How does an antibody grip a mostly helical surface where greasy side chains sit beside charged ones? It has to cover the hydrophobic groups without stranding the charges away from water. Here an antibody Fv faces that problem on a retrotransposon Copia-like N-terminal domain-containing protein from Pentapetalae. Nothing below was measured: every structure and outcome is a prediction.

Target: MTGKEKTSPKFEDPNHPLYLHHSDHPGVVLVSQPLAEDNYSTWSRAMMMALRAKNKVGFVDGSLEKPGSSSADELQQWNRCNDMVKSWLLNSLSREIAPSVIYCDLALEIWALEIWVELKERF

Starting Fv: VH: QVQLQQSGPGLVKPSQTLSLTCGISGDSITSALVMWNWLRQSPSRGLEWLGRTLASLIWKNDYAVSMKSRITINPDTSRNQFSLQLNSVTPEDTAVYYCAREKLIMADDDFVVLDVWGRGTLVTVSS VL: QSVLTQPPSASGTPGQRVTISCSGSSSDFEDFPMNWYQQVPGKPPKLLIYYNDERPSGVSDRFSGSKSGTSASLAISGLQSEDEADYYCEADGGSDDAVVFGGGTKLTVL

Numbering runs sequentially along each chain. In the starting model, heavy M35, L54, L104 and V112 gather around target W116, while heavy L33 rests on target L108. Each variant is compared with the parent, the best design so far.

## Variant 1

What comes of heavy I to V at position 58, L to Q at 104 and V to T at 112, plus light G to L at 94?

Result: Predicted binding is greatly reduced. In the parent, heavy I58 touches target S100 and L113, and heavy L104 and V112 cover target W116. Polar replacements plausibly suit that ring poorly, but no reliable pose emerges to confirm this.

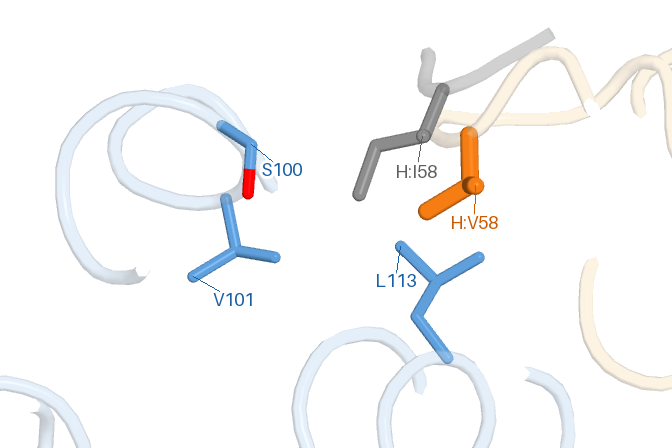
Heavy I to V at 58, overlaid on the parent's pose, with the old side chain gray, the new orange, and target S100, V101 and L113 blue. Throughout, dashed lines are the polar contacts of just the one model drawn; a bond that most other predictions lack is treated as absent in the text.

## Variant 2

What about heavy L to V at position 57 and L to F at 104, with light G to R at 94?

Result: The set is predicted to destabilize the complex severely, leaving its geometry uncertain. Heavy L57 originally meets target C104, and heavy L104 nestles among target A112, I115 and W116. A rigid ring may fit that niche badly, though its effect is not isolated.

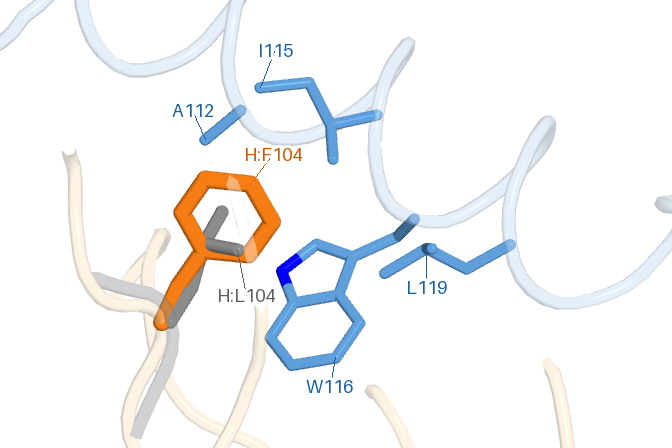
Heavy L to F at 104, overlaid on the parent's pose beside target A112, I115 and W116.

## Variant 3

How does heavy L to F at position 33 fare alone?

Result: It is expected to reduce affinity sharply. Leucine lies against target L108, whereas the phenylalanine variant cannot be placed confidently. A flat ring may be a poor shape here.

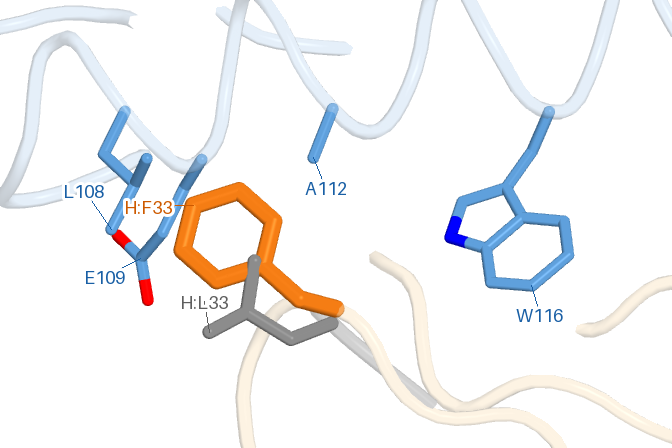
Heavy L to F at 33, overlaid on the parent's pose near target L108 and E109.

## Variant 4

And heavy L to I at position 33?

Result: Predicted binding is essentially unchanged, so the parent stays. Isoleucine still meets target L108, suggesting that a similar aliphatic group serves equally well. Elsewhere, heavy N61 loses its backbone hydrogen bond to target K120.

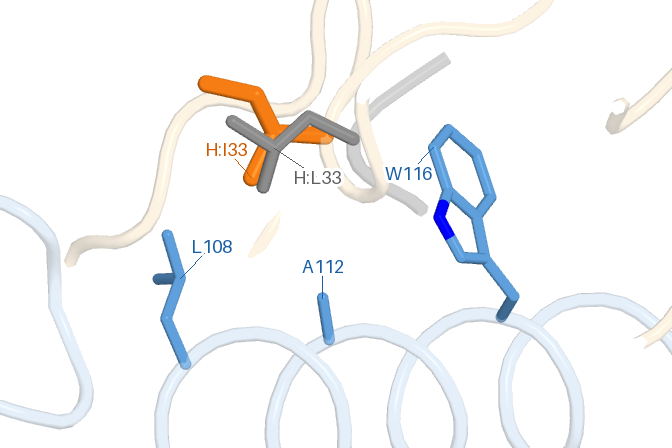
Heavy L to I at 33, with target L108, A112 and W116.

## Variant 5

What does heavy M to I at position 106 do?

Result: It is predicted to boost binding, and this variant becomes the parent. Methionine reaches target D61, L108, A112 and I115; isoleucine keeps D61 and I115. Heavy D109 gains a salt bridge to target R45, while heavy N61 releases target K120 and light F32 leaves target R122. The shorter, stiffer side chain may seat the loop better.

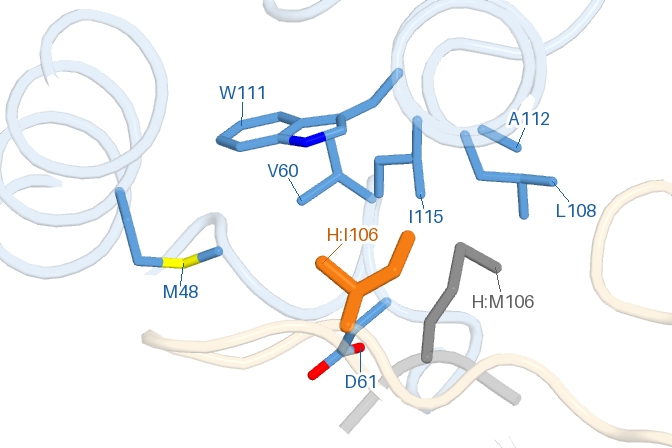
Heavy M to I at 106, with target D61, L108, A112 and I115.

## Variant 6

What follows from heavy M to V at position 35, S to I at 56, L to Y at 104 and D to Y at 109?

Result: Predicted binding is drastically reduced, with no dependable pose. Heavy M35 and L104 both border target W116 in the parent, and heavy S56 grazes it. Disturbed packing there could contribute, as could removing the charge that pairs with target R45.

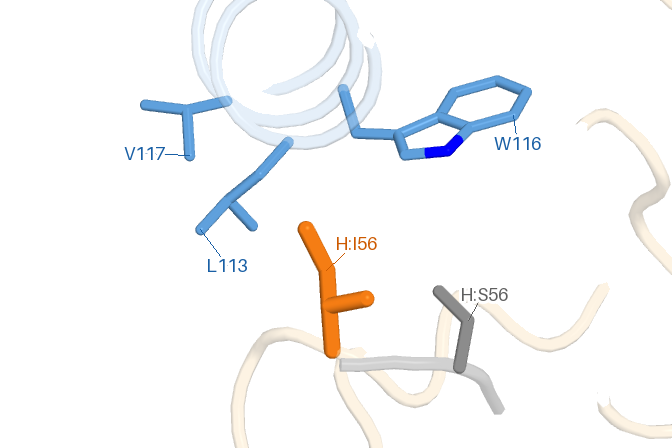
Heavy S to I at 56, overlaid on the parent's pose near target L113, W116 and V117.

## Variant 7

Does light F to R at position 32 matter?

Result: It is predicted to diminish binding. Phenylalanine only brushes target F123, and arginine finds no lasting partner. Heavy L57 also slips off target E109, so the cost may be partly indirect.

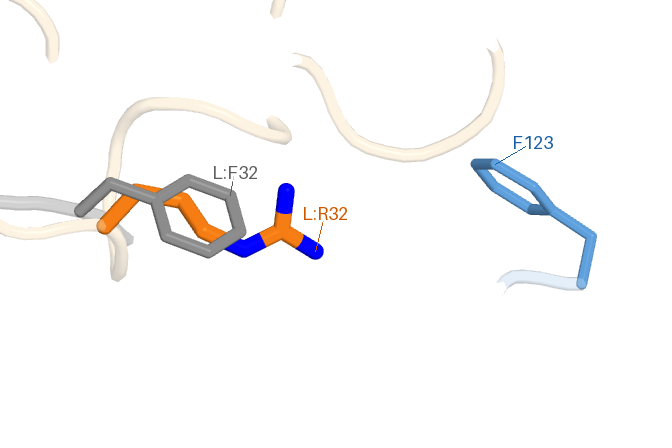
Light F to R at 32, with target F123.

## Variant 8

What happens with heavy K to L at position 60 and D to P at 110, plus light D to E at 92?

Result: Together they are expected to enhance affinity, and all carry forward. Heavy L60 keeps target K120 and adds W116, plausibly replacing charge repulsion with hydrophobic packing. Heavy P110 stays on target I115 but gives up a hydrogen bond to target Y40. The longer light E92 trades target F123 for a salt bridge with R122. Elsewhere, heavy N61 regains its hydrogen bond and heavy D109 loses its salt bridge. No substitution can claim sole credit.

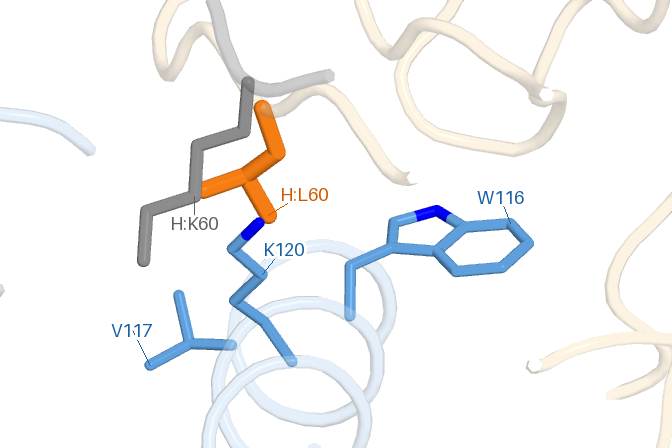
Heavy K to L at 60, with the parent overlaid on the new pose beside target W116 and K120.

## Variant 9

How about heavy V to F at position 34 and F to H at 111, with light F to R at 32?

Result: Predicted binding is about the same, and the parent is retained. Before and after, heavy position 34 skims target W116, light position 32 skims target R122, and heavy position 111 has no stable partner.

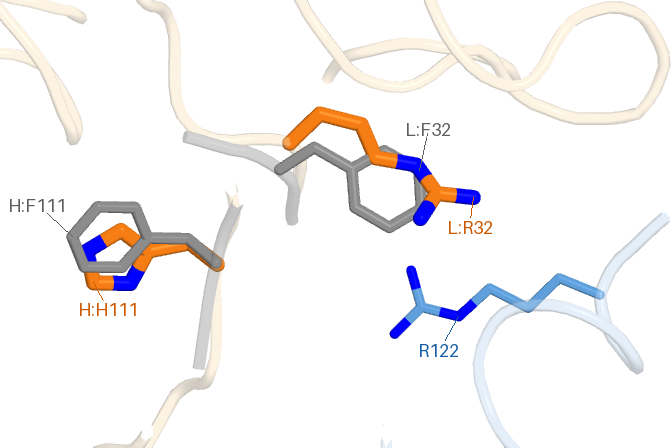
Light F to R at 32 and heavy F to H at 111, with target R122.

## Variant 10

What of heavy L to D at position 33 and P to V at 110, with light F to P at 32 and A to V at 98?

Result: The combination is predicted to destabilize the complex greatly. In the parent, heavy L33, heavy P110 and light A98 meet target L108, I115 and F123, respectively. A carboxylate against leucine is one suspect, but there is no trustworthy pose to inspect.

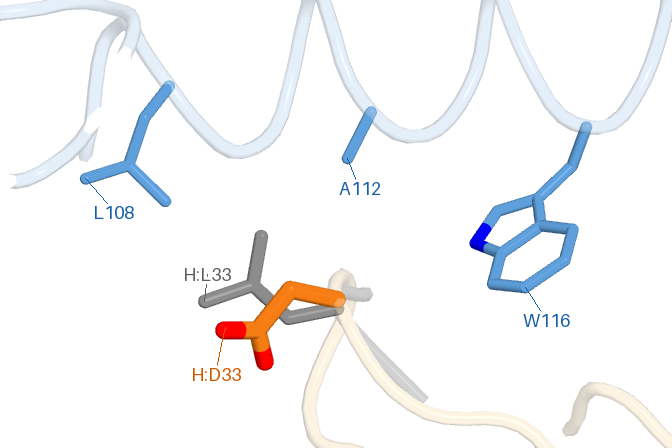
Heavy L to D at 33, overlaid on the parent's pose near target L108 and A112.

## Variant 11

How do heavy L to P at position 104, I to T at 106 and D to S at 108 fare?

Result: They are expected to reduce affinity steeply, and no convincing pose remains. The parent's heavy L104 and I106 cover a patch including target A112 and I115, while heavy D108 pairs with target R52. The substitutions probably erode both interactions, and proline may distort the loop.

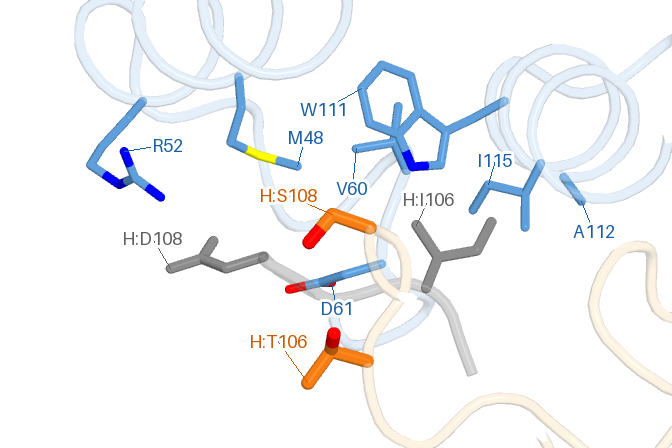
Heavy I to T at 106 and D to S at 108, with target R52, W111 and I115.

## Variant 12

What if heavy I to T at position 106 comes with heavy L to M at 33 and D to T at 108?

Result: Predicted binding is reduced. Heavy M33 holds on to target L108, but heavy T106 only grazes target V60, D61, W111 and I115, where isoleucine packs closely. Heavy T108 loses the salt bridge to target R52. Either loss could explain the decline.

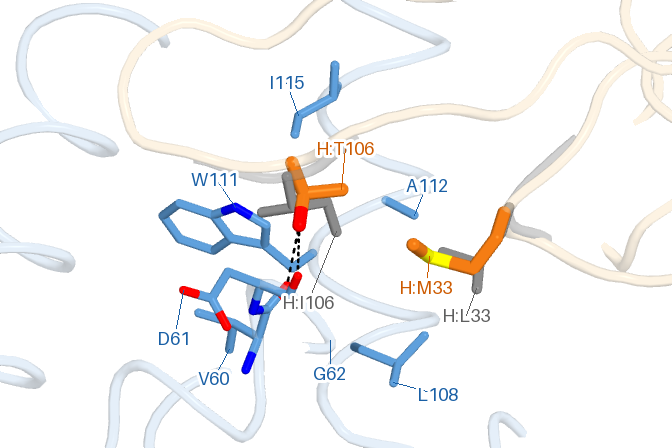
Heavy I to T at 106 and L to M at 33, with target V60, L108, W111 and I115.

## Variant 13

What results from heavy L to I at positions 33 and 57, heavy I to L at 58 and light F to Y at 32?

Result: These are predicted to diminish binding. The new isoleucines preserve the old contacts, but heavy L58 loses target S100. Light Y32 settles against target R122 and F123 while light E92 loses its bridge to R122, perhaps an unfavorable exchange.

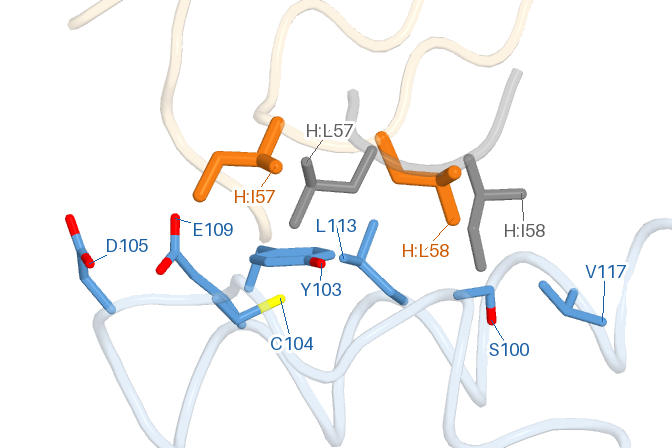
Heavy L to I at 57 and I to L at 58, with target S100, Y103, C104 and L113.

## Variant 14

What about heavy S to L at position 31 and V to F at 34, with light F to R at 32 and G to D at 94?

Result: The set is predicted to stabilize the complex, making this the new parent. Heavy L31 reaches target E109, where serine has no steady contact, and light R32 lies against target F123. Heavy F34 and light D94 remain peripheral. Backbone hydrogen bonds form from heavy A32 to target E109 and heavy A107 to target Y40. These gains apparently outweigh heavy I106 leaving target V60 and D61, and heavy D108 leaving target R52, though no substitution's share is isolated.

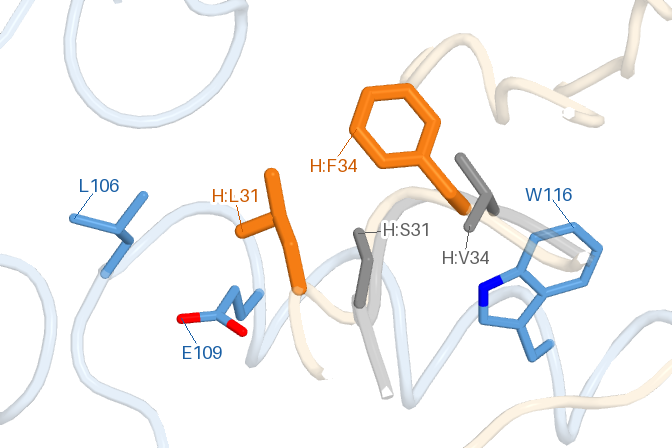
Heavy S to L at 31 and V to F at 34, with target L106, E109 and W116.

## Variant 15

What is the effect of heavy L to W at position 33 and L to I at 60, plus light E to P at 92?

Result: Predicted binding is reduced. Heavy W33 spreads across target L106, L108 and E109, but heavy L31 loses its contact and heavy A32 its hydrogen bond with E109, possibly through crowding. Heavy I60 keeps the same partners, while light P92 lets go of target F123.

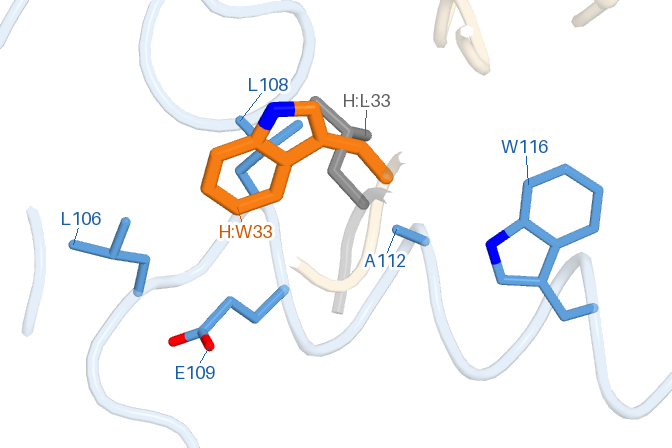
Heavy L to W at 33, with target L106, L108 and E109.

## Variant 16

How do heavy E to L at position 102 and F to H at 111 fare with light M to F at 34 and S to R at 95?

Result: Predicted binding is roughly unchanged, and the parent stands. Heavy L102 meets target W116 as glutamate does, light R95 loosens the contact with target F123, and the other two positions make no steady contact.

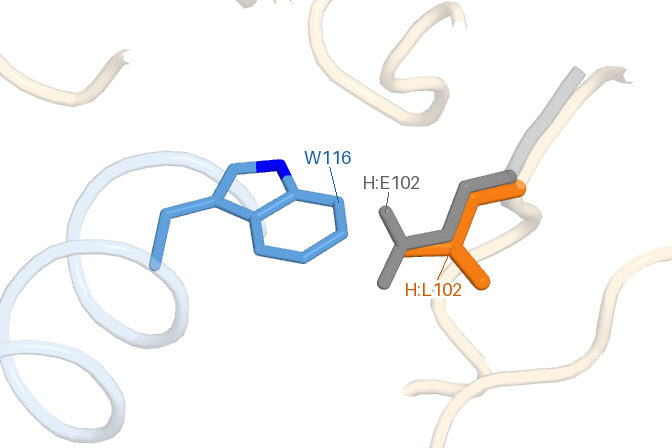
Heavy E to L at 102, with target W116.

## The overall picture

Variant 14, which inherits the substitutions of variants 5 and 8, is the best design. Its predicted binding is greatly improved over the start, with moderate confidence in the modelled interface.

Final Fv: VH: QVQLQQSGPGLVKPSQTLSLTCGISGDSITLALFMWNWLRQSPSRGLEWLGRTLASLIWLNDYAVSMKSRITINPDTSRNQFSLQLNSVTPEDTAVYYCAREKLIIADDPFVVLDVWGRGTLVTVSS VL: QSVLTQPPSASGTPGQRVTISCSGSSSDFEDRPMNWYQQVPGKPPKLLIYYNDERPSGVSDRFSGSKSGTSASLAISGLQSEDEADYYCEAEGDSDDAVVFGGGTKLTVL

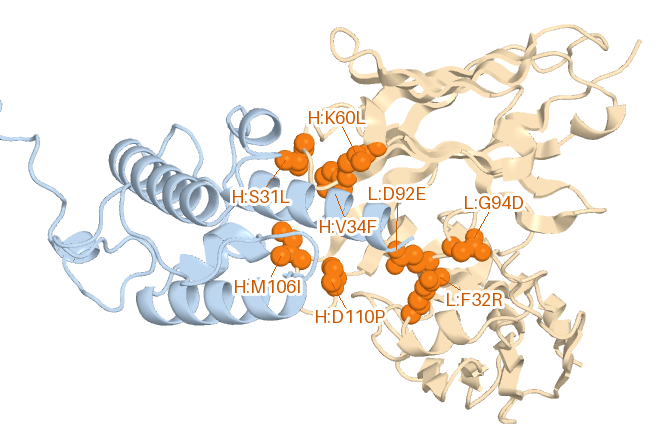
The whole final complex, with the target pale blue, the binder pale orange and substituted side chains as orange spheres.

The predictions favor aliphatic cover for target A112, I115 and W116: leucine at heavy 104 and isoleucine at heavy 106, supported by heavy M35, L54 and V112. Leucine or isoleucine at heavy 33 suits target L108. Heavy L31, L60 and P110 and light R32 and E92 are favored only as parts of combinations. Polar contacts complete the model, with heavy D108 pairing with target R45 and heavy D62 with target K120.

The predictions argue against aromatic or acidic residues at heavy 33, threonine at heavy 106 and replacing heavy L104, although among these only phenylalanine at 33 is tested alone.